A phenylalanine on a β-strand stands out at this site, offering a broad aromatic face among other nonpolar side chains, with acidic residues around the edges. It belongs to our target, a SnoaL-like domain-containing protein from the Terrabacteria group. The binder is a nanobody, numbered sequentially along its chain.

Target: MQEMTELKTVMTGFYDALSSGDEAFMDALICRHAGVLGIGTDPDEWWEGHATLRSKMKTQMAEMGGSVRIVGSDPRAYAEGSVGWVADRPRFRLDDGTESPIRLTATFHKEQDAWKLVQFHVSVGVPNEELIGKELTV

Starting binder: QVQLAESGGGLVQPGGSLRLSCSASGGDPNFGLRGWYRQAPGKQRELVASIFRGWVIITNYADSVKGRFTISRDNVEKRVYLEMNNLKPEDTAVYYCNAVYNRVEYWGQGTQVTVSS

In silico complex, binder last:
């Protein structure tokens, strides 16, 4: 496997599209294969398929509404053949400079010389000690 | 058409408590209820508390209400709440619920909060 700088650029485009509300970019980025999956931080955020994922990203872009941005940190990107994968710790940034980090992994498939998003998974880091005694859900 | 409705305002003595509620109807199920602003007579509308919910939850409060007010959001019921404790006469204002959806800001009609002995 080799480092894939192009996927770092793709991830920056994904963050920028979310931040600016670029629905056309997002629609084109998301793979149309039936196995497409987006996993958010909330238990209800298990989004299967292109149409569902596009719709949920549109809602997130709408809620971010120019007052919240998502900014990449230091994405690590690799590829083998037509499959690529990225990990990053991007941050949500508000107009007042407040930031909140998340963890992100994403997988891509190269189709007609363009990388298409196949799956992503986001999480927030919570110290294990803060979860003692709580019922956890998925 | 998106509509916001506030409730829970009223007359209260200094040191008292109120709970404001805002609900949204119409629009997308994940409608972006954002928070609370207030406007006293002769003053500009000011932020009281805001909440952003995406893959993270971020809250902001005006300095004048920190420690006394708490914002929360119930996405299942599509409601945002403002718990107001230790109320002071300077908290007297019309309180407005705010939401942002598809880059458009939406506002409720407002609910009067009056803090007077």
């Amino acid at each position: 496997m080799q480092e894939m700088t192009e996927l770092k650029t793709v991830m920056t485009g994904f963050y920028d599209a979310l931040s600016s509300g670029d629905e056309a970019f997002m629609d084109a980025l998301i793979c149309r294969h039936a196995g497409v999956l987006g996993i958010g931080t909330d238990p209800d955020e298990w989004w299967e398929g292109h149409a569902t994922l596009r719709s949920k990203m549109k809602t997130q872009m709408a809620e971010m509404g120019g007052s919240v941005r998502i900014v990449g940190s230091d994405p690590r990107a690799y590829a083998e053949g037509s499959v690529g994968w990225v990990a990053d710790r991007p941050r949500f940034r508000l107009d007042d400079g407040t930031e909140s980090p998340i963890r992100l992994t994403a997988t891509f498939h190269k189709e007609q010389d363009a990388w298409k998003l196949v799956q992503f998974h986001v999480s927030v880091g919570v110290p294990n000690e803060e979860l003692i005694g709580k019922e956890l859900t998925v | 058409q998106v509509q916001l409705a506030e409730s829970g305002g009223g007359l209260v003595q200094p040191g008292g408590s109120l709970r404001l509620s805002c609900s949204a109807s119409g629009g997308d199920p994940n409608f972006g209820l954002r928070g609370w602003y207030r406007q006293a007579p002769g003053k500009q509308r000011e932020l009281v508390a805001s909440i952003f919910r995406g893959w993270v939850i971020i809250t902001n409060y005006a300095d004048s209400v920190k420690g006394r007010f708490t914002i929360s959001r119930d996405n299942v019921e599509k409601r945002v709440y403002l718990e107001m404790n230790n109320l002071k006469p300077e908290d007297t204002a019309v309180y407005y619920c705010n939401a942002v959806y598809n880059r458009v800001e939406y506002w409720g009609q407002g609910t009067q909060v009056t803090v007077s002995s």

All structures here are computed, so read every effect on binding as a prediction, not a measurement.

That phenylalanine is F92. At the start, the binder's CDR2 meets it with F52, W55 and V56, while CDR1 and CDR3 lie near the target's T59, A62, E63 and G65. Each variant is made from the baseline, the best design so far, and compared with it.

## Variant 1: N102D

As a result of N102D, predicted affinity is neither gained nor lost. In CDR3, the asparagine only grazes the target's A62, and the aspartate only grazes G65. So little contact probably leaves the new charge with nothing to affect. The baseline stays.

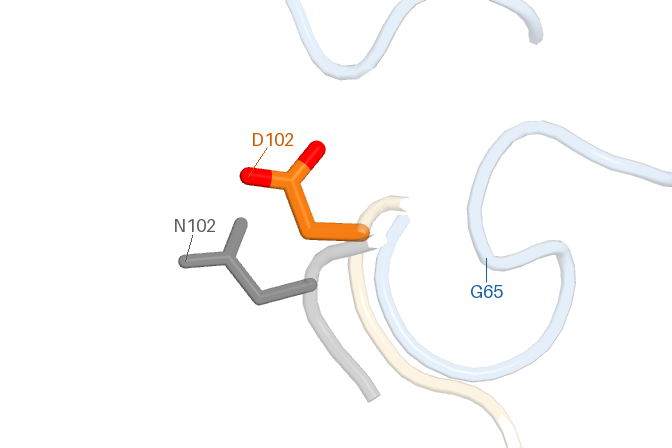
N102D near the target's G65, with the old side chain gray, the new one orange and target residues blue. Only one of the repeated predictions is pictured each time, with dashes for its possible hydrogen bonds; only those that persist from model to model count as bonds in the text.

## Variant 2: D28E and N102R

The D28E/N102R variant is expected to bind about equally. In CDR1, position 28 loses a faint contact with the target's T59. R102 forms a salt bridge with the target's E23 but also approaches its positive K58, so attraction and repulsion may cancel. Neither mutation is kept.

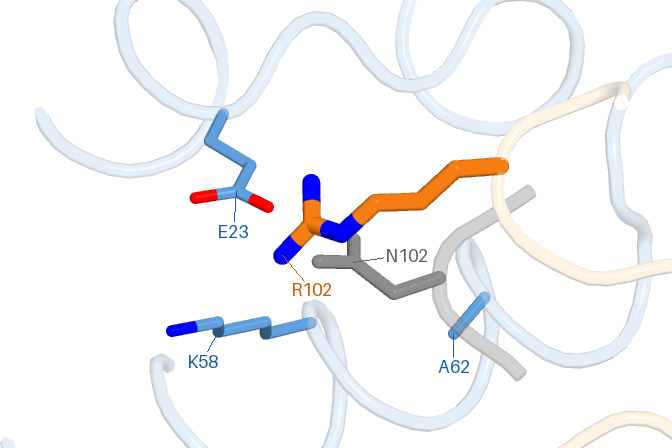
N102R with the target's E23, K58 and A62.

## Variant 3: G54Y and V100P

For G54Y with V100P, the prediction is affinity-enhancing. In CDR2, G54 hardly reaches the target, whereas Y54 lies against its Q60 and E63 and hydrogen-bonds to E63. In CDR3, P100 turns a glancing contact with the target's G65 into a firmer one, and proline may also stiffen the loop.

The binder's G32 and R103 gain backbone hydrogen bonds with E63 and G65 respectively, while its R34 and R73 let go of E63. This comparison cannot divide the credit. Both mutations enter the baseline.

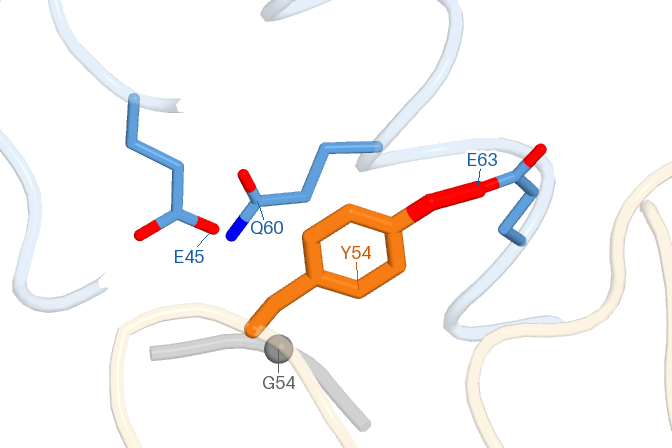
G54Y with the target's E45, Q60 and E63.

## Variant 4: R34M and F52Y

Once R34M and F52Y are made, the modelled binder grips more tightly than the baseline. Position 34, in CDR1, has no lasting target contact before or after. Y52 keeps a ring against the target's V68 and F92 but leaves M64. Hydrogen bonds rearrange elsewhere, including a new one from the binder's N75 to the target's D44. The contacts offer no clear explanation for the gain. Both mutations are carried forward.

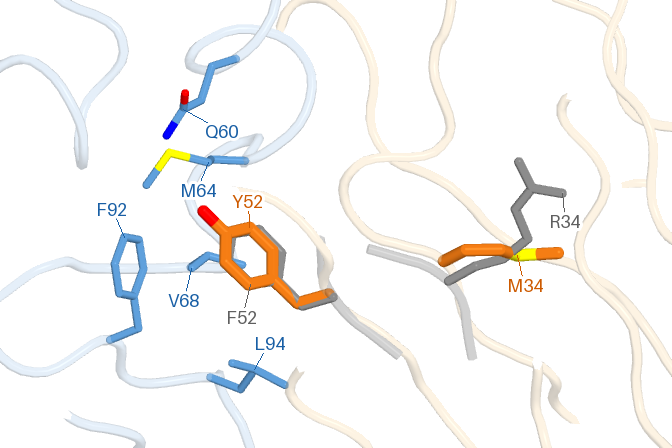
F52Y and R34M, with the target's Q60, M64, V68, F92 and L94.

## Variant 5: R53T

R53T costs predicted affinity. In CDR2, R53 forms a salt bridge with the target's D42, while the short, neutral threonine holds no steady contact. Losing that charge pair is a plausible cause in this baseline. Arginine stays.

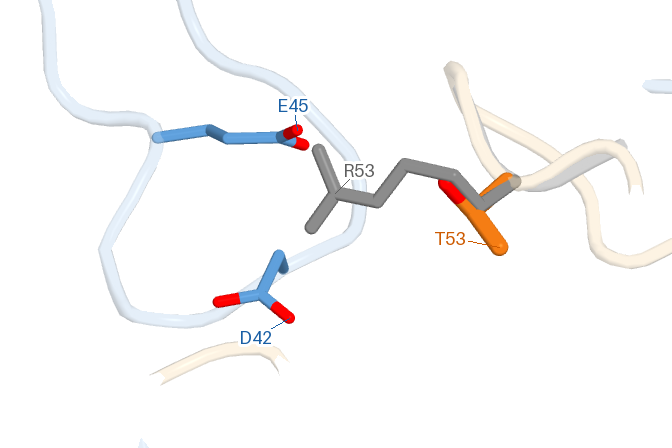
R53T with the target's D42 and E45.

## Variant 6: Y52Q and Y54K

The Y52Q/Y54K variant is predicted to bind far worse. Q52 abandons the target's V68 and F92 for L94, and the binder's L33 also leaves V68. K54 still lies against the target's Q60 and E63, now with a salt bridge to E63. Replacing a ring with a polar amide on a nonpolar patch is the likelier problem, though the mutations are not separated. Both are dropped.

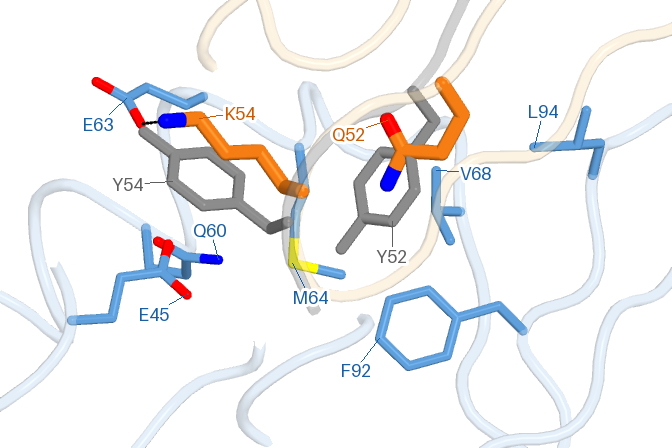
Y54K and Y52Q with the target's E45, Q60, E63, M64, V68, F92 and L94.

## Variant 7: Y101R

Y101R is computed to be strongly affinity-reducing. The CDR3 tyrosine rests against the target's A62 and E63, and arginine trades this for a salt bridge with E63. The binder also loses contacts at N30, L33 and N75. An exposed charge pair, competing with water, seems a poor substitute for a ring lying along this helix. Tyrosine stays.

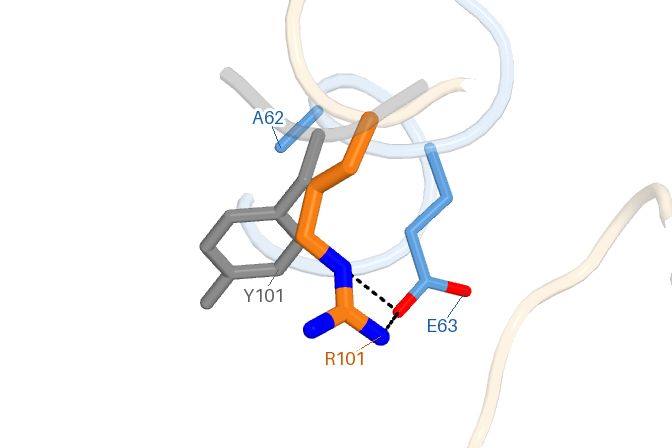
Y101R with the target's A62 and E63.

## Variant 8: D28Y and Y54F

With D28Y and Y54F in place, the expected grip is about as tight as the baseline's. Y28 makes no lasting contact, where aspartate made only faint ones. F54 still meets the target's Q60 but, lacking a hydroxyl, gives up the hydrogen bond to E63. That bond appears to be worth little. The baseline is unchanged.

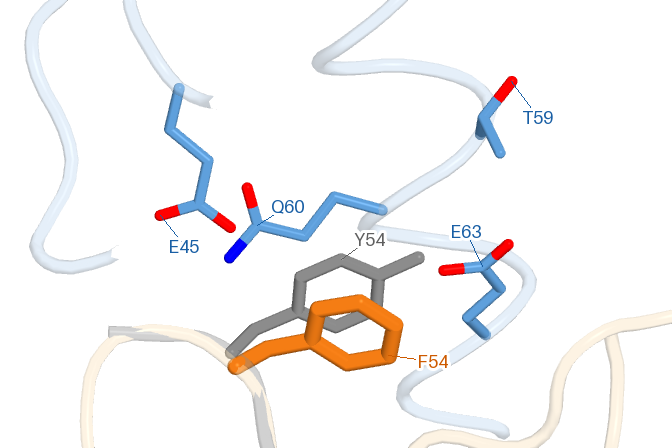
Y54F with the target's E45, T59, Q60 and E63.

## Variant 9: Y54G

As a result of Y54G, predicted affinity rises sharply. Glycine surrenders the tyrosine's contacts with the target's Q60 and E63 and merely brushes T41. Its neighbours gain, however: the binder's Y52 reaches the target's M64, W55 reaches G40, and G32 regains its backbone-to-backbone hydrogen bond with E63. Removing the bulk may let CDR2 seat better.

The binder's R53 loses its salt bridge with D42, so that pair is not indispensable. The result also hints that V100P drove the gain in variant 3, although the background has since changed. Glycine returns to the baseline.

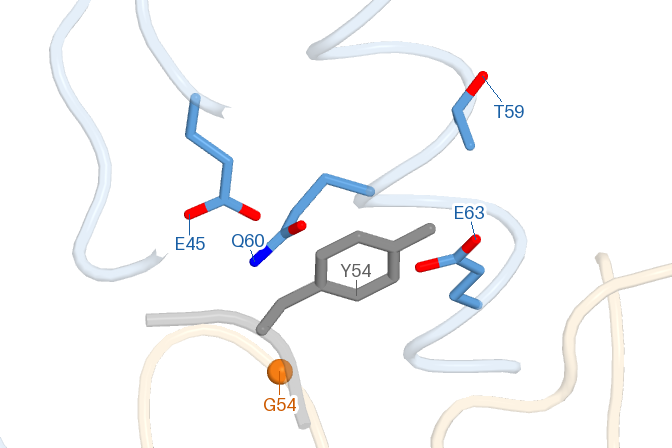
Y54G with the target's E45, T59, Q60 and E63.

## Variant 10: I58H and N102E

The I58H/N102E variant binds far worse in the model. In CDR2, I58 spans the target's F92, L94, T98, E99 and S100. Histidine adds hydrogen bonds to T98 and S100 but leaves F92 and E99. E102 keeps the asparagine's contacts with the target's A62, although the binder's R103 loses its hydrogen bond to S20. Since position 102 tolerated charges earlier, suspicion falls on losing the nonpolar isoleucine, without proof. Neither mutation is kept.

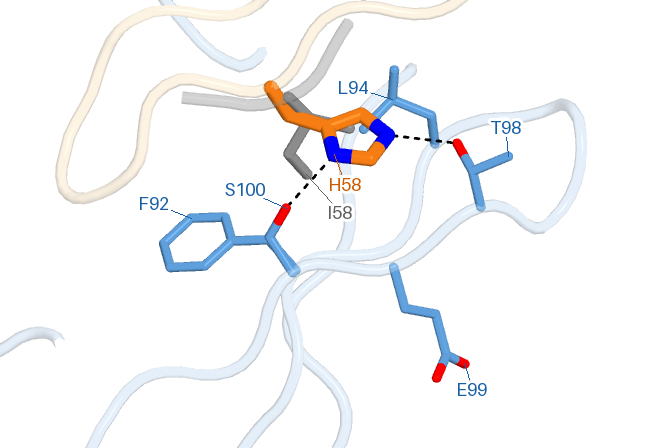
I58H with the target's F92, L94, T98, E99 and S100.

## Variant 11: Y52F and P100V

For Y52F with P100V, the forecast is strongly affinity-reducing. F52 touches the same target residues as tyrosine: M64, V68 and F92. V100 keeps the target's G65 but loses S67, and the binder's G32 loses its backbone bond with E63. Proline may be holding CDR3 in a useful shape, but the missing hydroxyl could matter too. The baseline stands.

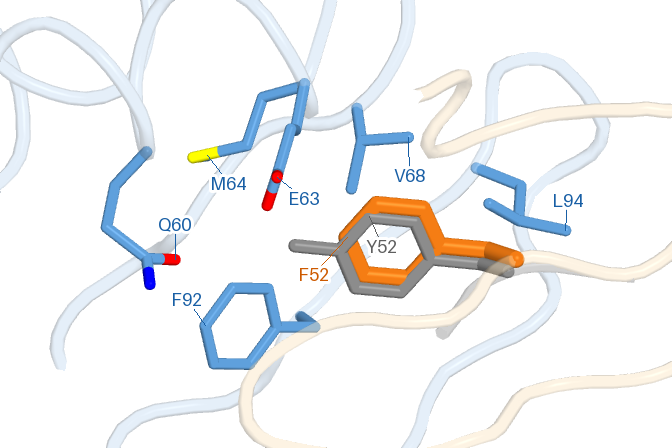
Y52F with the target's Q60, E63, M64, V68, F92 and L94.

## Variant 12: Y52F and G54V

Once Y52F and G54V are made, the predicted grip loosens. F52 adds the target's L94 to its contacts, and V54 presses against E63 and M64, which glycine leaves alone. Meanwhile the binder's W55 loses the target's W47, and L33 loses V68. Bulk at 54 may again displace its neighbours, though Y52F could share the blame. Both mutations are discarded.

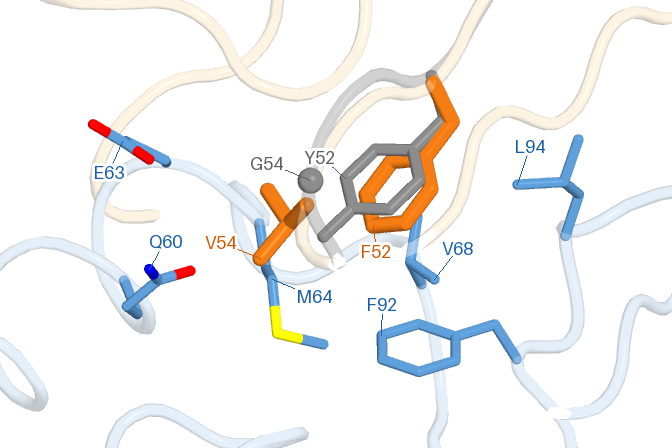
Y52F and G54V with the target's Q60, E63, M64, V68, F92 and L94.

## Variant 13: N30D

N30D leaves predicted affinity about where it was. In CDR1, N30 only skims the target's E63, and aspartate puts a like charge nearby. Water may screen the repulsion at this peripheral position. Asparagine stays.

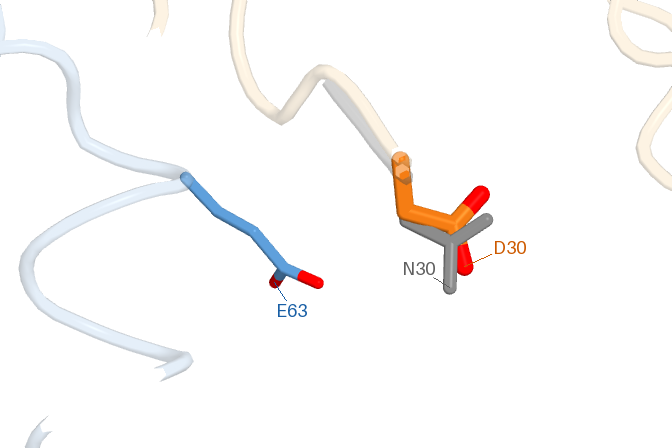
N30D with the target's E63.

## Variant 14: L33A and Y52H

The L33A/Y52H variant is expected to bind far worse. In the baseline, L33 of CDR1 and Y52 both meet the target's V68, and Y52 also covers M64 and F92. The variant's placement is too uncertain to describe new contacts. Shrinking one side chain and making the other more polar plausibly undermines this shared nonpolar patch. Neither is kept.

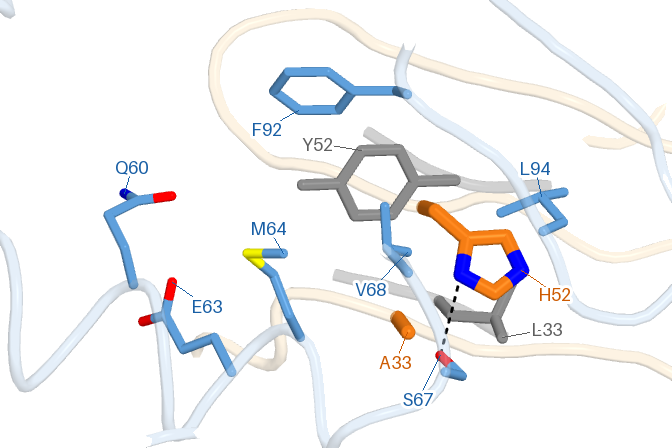
Y52H and L33A with the target's Q60, E63, M64, S67, V68, F92 and L94.

## Variant 15: Y101W

Y101W is predicted to be affinity-neutral. Tryptophan keeps the contact with the target's A62 but not with E63. Read alongside Y101R, this suggests that an aromatic face against A62 matters more than which ring supplies it. The baseline keeps tyrosine.

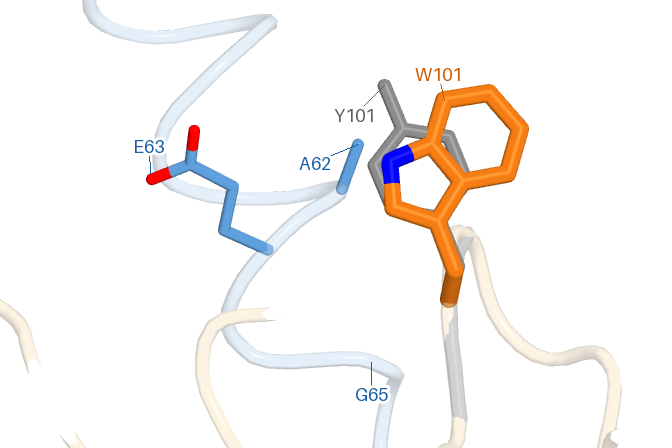
Y101W with the target's A62, E63 and G65.

## What the target favors

The best design is variant 9, which differs from the start by R34M, F52Y and V100P. It is predicted to bind far better than the starting nanobody, and its interface is modelled with confidence.

Final binder: QVQLAESGGGLVQPGGSLRLSCSASGGDPNFGLMGWYRQAPGKQRELVASIYRGWVIITNYADSVKGRFTISRDNVEKRVYLEMNNLKPEDTAVYYCNAPYNRVEYWGQGTQVTVSS

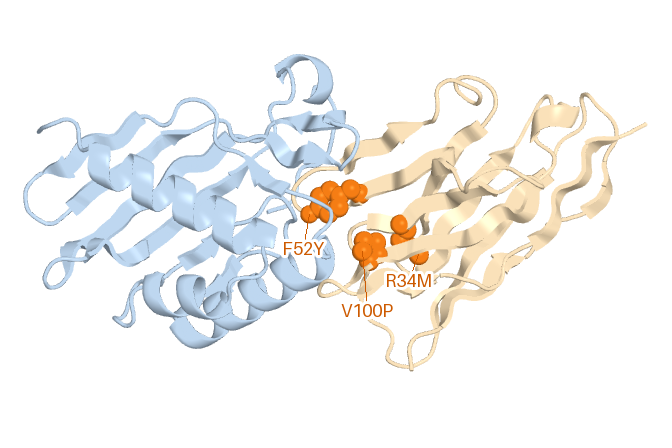
The whole final complex, with the target pale blue, the binder pale orange and side chains that differ from the start as orange spheres.

The predictions favor a nonpolar core built around CDR2. The binder's W55, never mutated here, nestles among target residues including L18, W47, M57, F92, F120 and V122. Around it, the preferred binder residues are tyrosine at 52 over the target's M64, V68 and F92, leucine at 33 against V68, and isoleucine at 58 along F92 and L94. Glycine at 54 appears to give this core room, and arginine fares better than threonine at 53.

In CDR3, the models favor proline at 100 beside the target's G65 and S67, and an aromatic ring at 101 against A62, with backbone hydrogen bonds from N102 and R103 securing the loop. Binder positions 28, 30 and 102 seem fairly tolerant, though several of these preferences rest on paired mutations. The predictions argue against bulk at 54, and against trading nonpolar contact at 52, 58 or 101 for a polar side chain, even one that gains a hydrogen bond or salt bridge.